# A nanobody against a BLUF domain, residue by residue

## The starting design and its footing

Our target was a BLUF domain-containing protein from Erythrobacteraceae, and our binder was a nanobody, numbered here sequentially along its chain. All the structures were predicted, and every verdict on binding came from computation on them, not from measurement.

Target sequence: MQGSRLHQLVYVSTAAKLDEGDIAAILATAQRRNESQEITGFLLYNGRNFLQLVEGDEARLLNLCARLANDPRHTGMVITSNIAIEERAYPDWTMNLIGWVDDVDTRMARISERIGDRLNNDVQRFVLNFAALN

Starting nanobody: QVQLQESGGGLVQAGGSLRLSCAASGSISSFFFIGWYRQAPGKEREFVAAIESDGSTNYADSVKGRFTISRDNAKNTVYLQMNSLKPEDTAVYYCAVLGGGRSFPSYWGQGTQVTVSS

This is the structural model for those sequences.
Amino acid sequence: MQGSRLHQLVYVSTAAKLDEGDIAAILATAQRRNESQEITGFLLYNGRNFLQLVEGDEARLLNLCARLANDPRHTGMVITSNIAIEERAYPDWTMNLIGWVDDVDTRMARISERIGDRLNNDVQRFVLNFAALN
Amino acid sequence: QVQLQESGGGLVQAGGSLRLSCAASGSISSFFFIGWYRQAPGKEREFVAAIESDGSTNYADSVKGRFTISRDNAKNTVYLQMNSLKPEDTAVYYCAVLGGGRSFPSYWGQGTQVTVSS
Repeated sequence: MQGSRLHQLVYVSTAAKLDEGDIAAILATAQRRNESQEITGFLLYNGRNFLQLVEGDEARLLNLCARLANDPRHTGMVITSNIAIEERAYPDWTMNLIGWVDDVDTRMARISERIGDRLNNDVQRFVLNFAALN
Repeated sequence: QVQLQESGGGLVQAGGSLRLSCAASGSISSFFFIGWYRQAPGKEREFVAAIESDGSTNYADSVKGRFTISRDNAKNTVYLQMNSLKPEDTAVYYCAVLGGGRSFPSYWGQGTQVTVSS
């Protein structure tokens, strides 16, 4: 194999005090950056924490995480998964914000539908457990 | 609120073994995720291994088959058994936890140095 490998990385962080304008700006910046760096993925945001799944070249993903670690709009970043993948699960999602719903049963059904069964079992379980706990 | 202390690091020859411990204090009766991370000088911090509340484990490709993560709930301690150590494993090793509940607070330890000589 070549030296460049696709990876899928998941992290969680704690949001600073943010309003809807801040969230829109974060999404716009992420979409521009991800498009230019061939990064795909999705974002969950529950008003307190971000969960982000990103796919792309591993070195680019690690550089993204390093830049995000210095972003004052969140703290406490923890990478929870970094695995090699054969193909992207979400090749058409530059950065897709998946809507958050307060009702847990409705939330779980919507998130499950949106992410599908394209993730490996361990990664999918982590994302769904995150969604269920808040 | 939760304090984490890593221990068990040291100097070891290539091919050797070390067992790291991460002891939690405070009110960590349930956690969602406990992970080990490492950082070599001049490099980004990288994921090594994790154990989740349901016992599921996950490993970075570079350590699969050589490292084993485990947990002792009675002692509020997580272990990283590191076998077949290589010079590339030289780093400061940190543990981190994500608490469960509304805010998923993260807590980090201070780190323990692992040095693998050839």

The nanobody lay across a helix and several strands of the target. From CDR1, F32 rested against the helix at F126, N129 and F130, while F33 reached both F126 and the strand residue T80. From CDR2, D54 formed a salt bridge with the target's R125. CDR3 placed L98 against the target's V12 and V78, and F104 among N49, F130, L133 and N134. Framework residues Y37, F47 and W108 lined the target strand from V78 to T80.

At each step, we compared a variant with the best design so far.

## CDR1 and CDR3 over the strands

We began with F33L+R102P, in CDR1 and CDR3, and the binder ended up with worse predicted binding. F33 had touched the target's T80 and F126, and R102 had sat against its R48 despite their shared positive charge. The variant could not be placed reliably, so we could blame neither the lost ring nor the stiffening proline in particular. We kept the starting design.

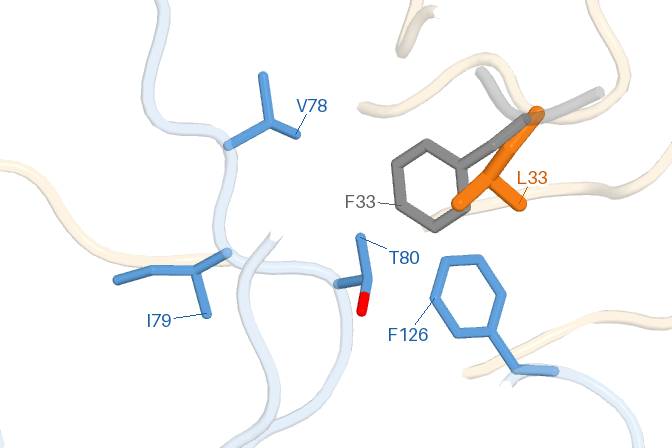
F33L laid onto the earlier pose near target V78, I79, T80 and F126, with the old side chain gray, the new one orange and target residues blue. Dashes in these pictures mark polar contacts in a single prediction; a bond that most other predictions lack is treated as absent in the text.

With L98V+P105E, both in CDR3, the modelled grip tightened. The smaller valine still reached the target's V12 and V78. P105 had made no lasting contact, but glutamate hydrogen-bonded to the target's T14 and formed a salt bridge with R48. The binder's R102 also no longer crowded R48 with its charge. Better charge pairing was a plausible explanation, although the two replacements were not separated here. Both went forward.

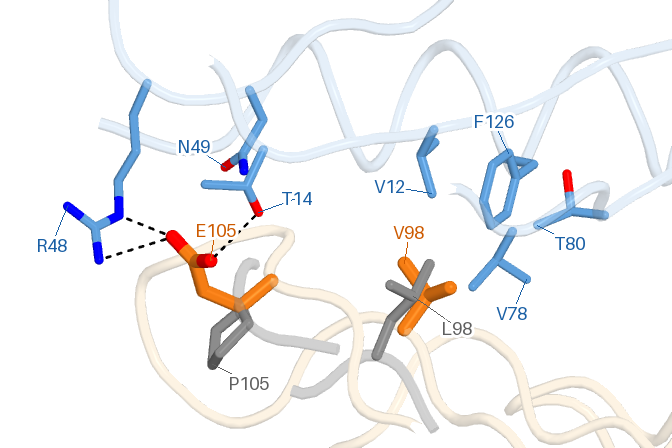
L98V+P105E, with target V12, T14, R48, N49 and V78.

## Between the strands and the helix

Introduced into that design, E52Y in CDR2 produced a predicted gain in binding. The glutamate had paired with the target's R125, but it also lay near the negative D122. Tyrosine gave up both the attraction and the repulsion, settled against D122 and F126, and hydrogen-bonded to the backbone of T80. A neutral ring with a polar tip apparently suited this spot, linking helix to strand, and we kept it.

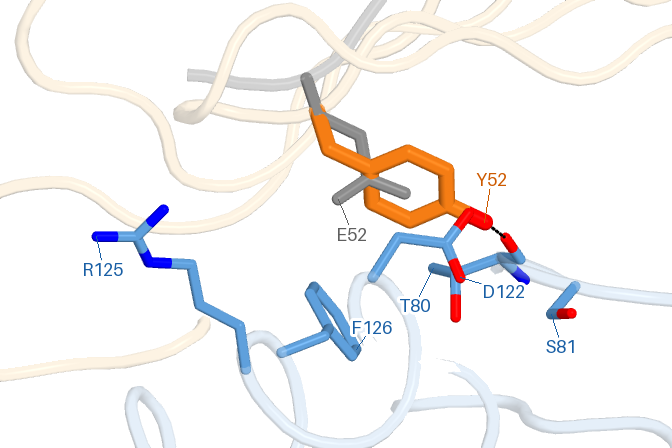
E52Y, with target T80, S81, D122, R125 and F126.

For F104Y in CDR3, predicted affinity was compromised. The phenylalanine had nestled among the target's V12, N49, F126, N129, F130 and L133. Tyrosine kept all of those neighbors and added hydrogen bonds to the backbone of F126 and F130, so the contacts alone did not explain the loss. Perhaps burying a hydroxyl in these largely nonpolar surroundings cost more than the bonds returned. F104 stayed.

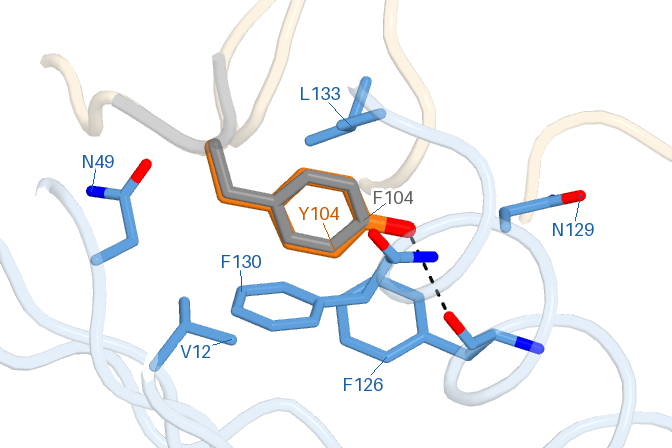
F104Y, with target V12, N49, F126, N129, F130 and L133.

The predicted effect of V98M+S103V, again in CDR3, was much weaker binding. V98 had fitted against the target's V12 and V78, whereas S103 only grazed R48 and L133. No trustworthy arrangement of the complex emerged. The longer methionine may have crowded the strands, or the branched valine may have disturbed the loop. We dropped both.

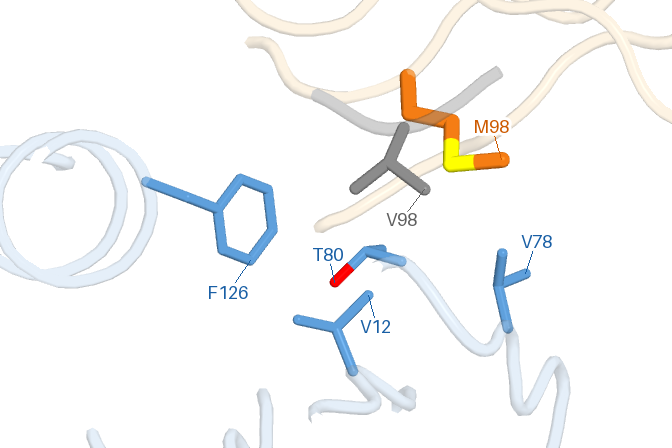
V98M, with target V12, V78, T80 and F126.

As for F33Y+Y52L, in CDR1 and CDR2, the binder ended up binding far worse in the prediction. Both original rings had touched the target's F126, with F33 also meeting V78 and T80, and Y52 bonding to the T80 backbone. The variant added a hydroxyl at one position and removed a ring and its hydroxyl at the other. Its placement was too uncertain to read new contacts from, and we discarded it.

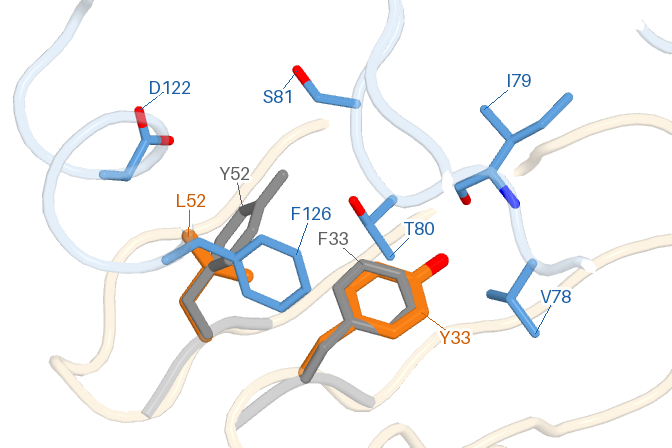
F33Y+Y52L laid onto the earlier pose, with target V78, T80, D122 and F126.

## The polar borders

With E105S in CDR3, the computed grip loosened. Glutamate had hydrogen-bonded to the target's T14 and N49 and paired with R48. Serine, short and uncharged, merely brushed T14 and N49. This suggested that the position needed reach, negative charge or both, and that glutamate had contributed to the earlier gain. We retained E105.

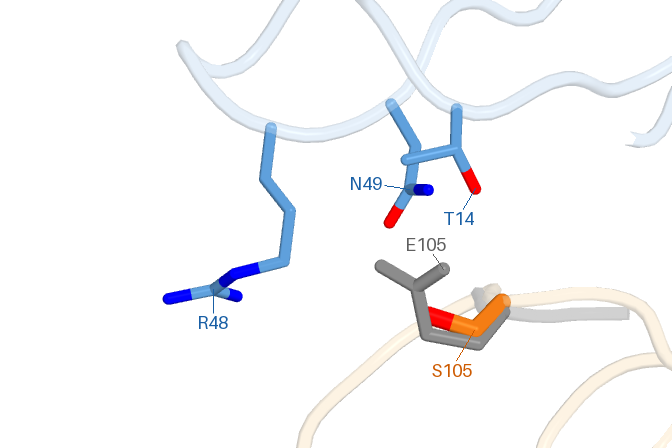
E105S, with target T14, R48 and N49.

Introduced together, F32Y+S53R, in CDR1 and CDR2, produced a gain in predicted binding. Tyrosine lay against the target's F126, N129 and L133, just as phenylalanine had, and arginine only skimmed N129, as serine had. The contacts gave no explanation, and we could credit neither replacement alone. The pair joined the best design so far.

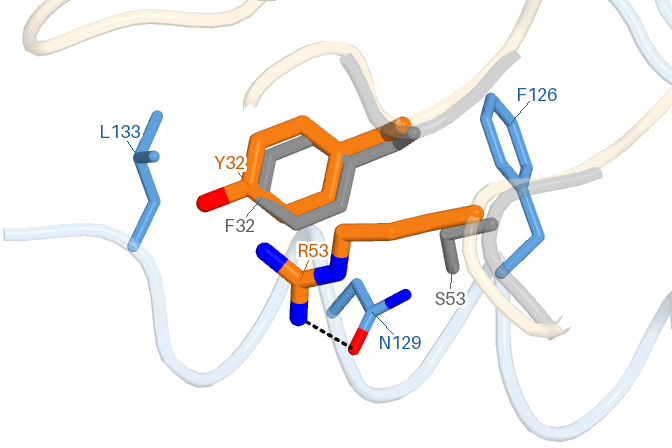
F32Y+S53R, with target F126, N129 and L133.

## Around the target's F126

For Y52F in CDR2, modelled affinity declined. The ring still met the target's D122 and F126, but without the hydroxyl, the hydrogen bond to the T80 backbone was gone. That comparison pointed to the bond as a useful part of the tyrosine's fit, and Y52 stayed.

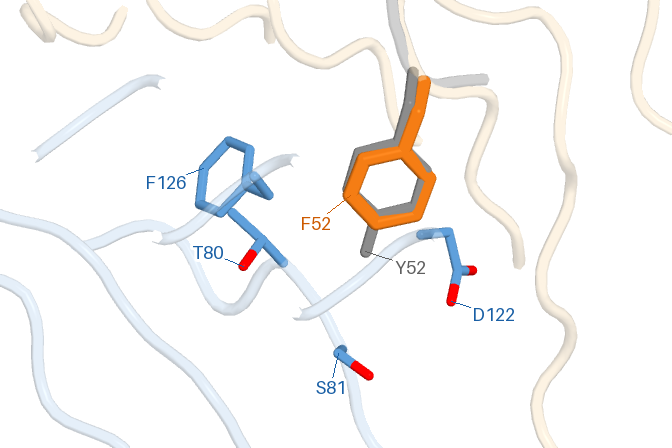
Y52F, with target T80, S81, D122 and F126.

The expected effect of Y52L alone was much weaker binding. Leucine still touched the target's D122 but lost both F126 and the bond to T80. Elsewhere, the binder's S56 gained a hydrogen bond to D122, and its D61 lost a salt bridge with the target's R5. Since leucine fared worse than phenylalanine, the ring probably mattered as well as the hydroxyl. This replacement might also have accounted for the loss with F33Y+Y52L. We kept tyrosine.

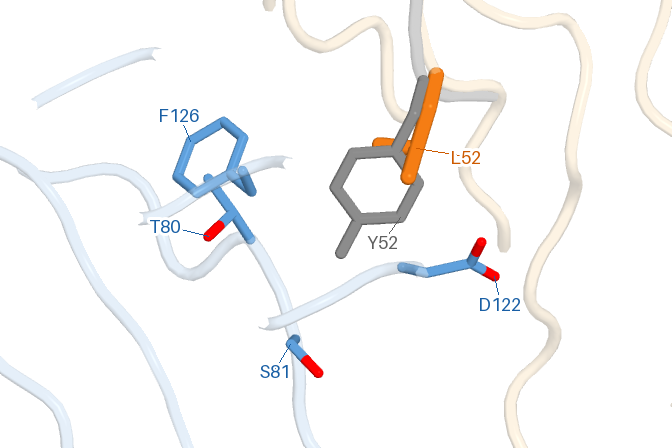
Y52L, with target T80, S81, D122 and F126.

As for F104Y, now in a design carrying Y32 and R53, predicted binding ended up worse again. Tyrosine once more preserved the ring's contacts and bonded to the backbone of the target's F126 and F130. Extra hydrogen bonds had helped in neither background, so F104 remained.

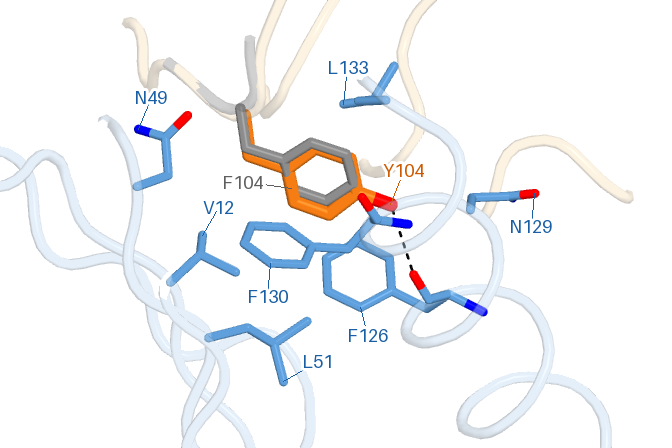
F104Y, with target V12, N49, L51, F126, F130 and L133.

With D54G in CDR2, the modelled grip slackened. Aspartate had leaned against the target's R125 and formed a salt bridge with it, while glycine made no lasting contact. Here too, the binder's S56 gained a bond to D122 and its D61 lost R5. The missing charge pair was the likeliest cause, though glycine may also have made the loop more flexible. We held on to D54.

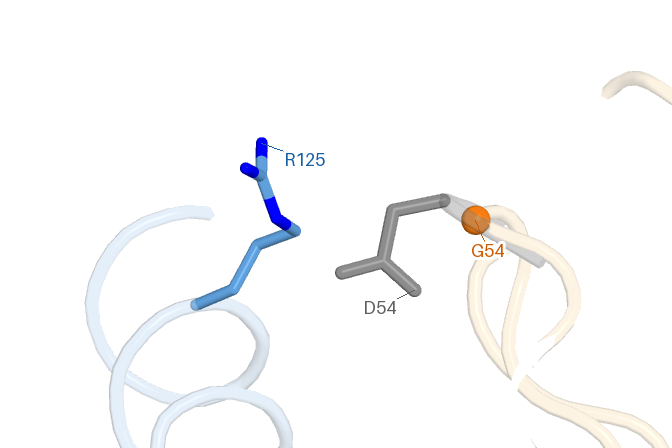
D54G, with target R125.

## The strand around T80 and the neighboring helix

Introduced into the best design so far, F33V in CDR1 produced a computed gain in binding. Valine let go of the target's V78 but still touched T80 and F126. Meanwhile, the binder's F47 gained contact with I79 and N82, and its N58 gained a hydrogen bond to the T80 backbone. The smaller side chain may have let its neighbors settle closer to the strand. V33 went forward.

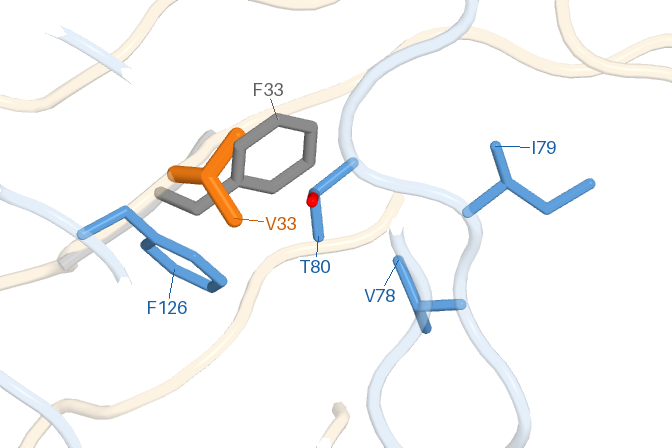
F33V, with target V78, I79, T80 and F126.

For N58S in CDR2, predicted affinity was severely compromised. Asparagine had hydrogen-bonded to the backbone of the target's T80 and N82 while resting against S81 and I83. Serine only grazed the strand. An amide can both donate and accept hydrogen bonds, and the shorter serine probably could not reach the same partners. We kept N58.

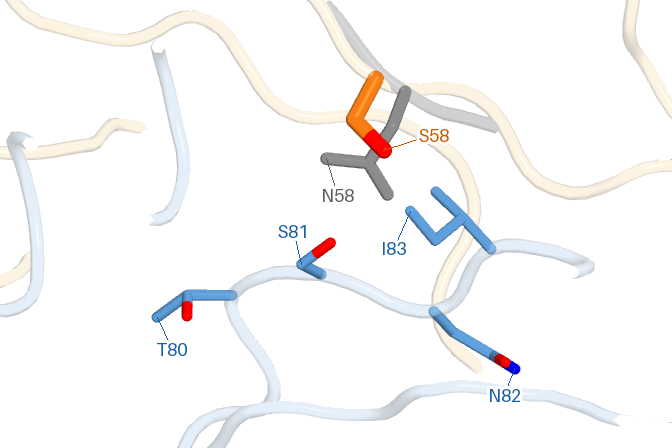
N58S, with target T80, S81, N82 and I83.

The predicted effect of F104L in CDR3 was far weaker binding. Leucine retained the target's N49, F130 and L133 but lost F126 and N129. Its backbone bonded to T14 and N49, and the binder's Y32 made new bonds to the helix backbone, yet N58 lost both of its bonds to the strand. The smaller side chain seemed to let the whole interface shift. Taken with the tyrosine results, this suggested a site suited to a full aromatic ring without a polar tip, and F104 stayed.

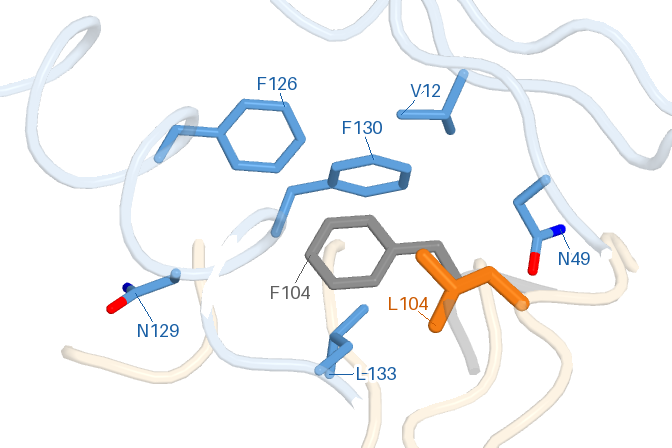
F104L, with target V12, N49, F126, N129, F130 and L133.

## What the target asks of a binder

The best design overall carried F32Y+F33V+E52Y+S53R+L98V+P105E. It was predicted to bind far better than the start, with a confidently modelled interface.

Final nanobody: QVQLQESGGGLVQAGGSLRLSCAASGSISSFYVIGWYRQAPGKEREFVAAIYRDGSTNYADSVKGRFTISRDNAKNTVYLQMNSLKPEDTAVYYCAVVGGGRSFESYWGQGTQVTVSS

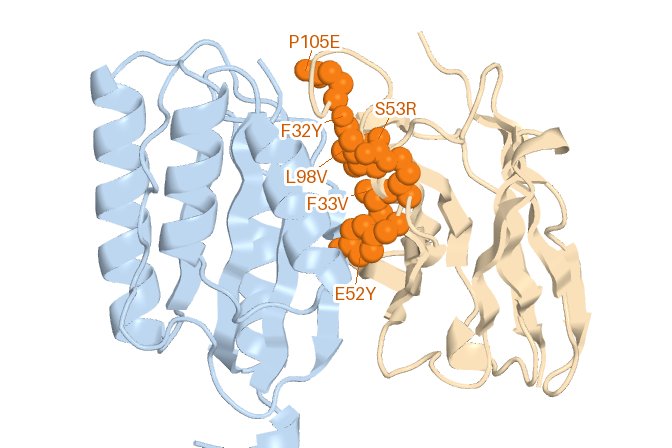
The final complex, with the target pale blue, the binder pale orange and side chains that differ from the start as orange spheres.

The predictions favored aromatic rings around the target's F126: phenylalanine at binder position 104, and tyrosine at 52, where the hydroxyl reached the T80 backbone. Along that strand, they favored asparagine at 58 and a compact valine at 33, with framework Y37, F47 and W108 in contact alongside.

They also favored acidic side chains at the borders, with D54 facing the target's R125 and E105 bonding to T14, although the salt bridge from E105 to R48 was not evident in the final model. Y32, R53 and V98 arrived in paired replacements, so their individual worth remained uncertain.

The predictions argued against leucine at 52 or 104, phenylalanine or glutamate at 52, and cutting back the side chains at 54, 58 or 105. They also argued against a hydroxyl on the ring at 104, even though it added hydrogen bonds.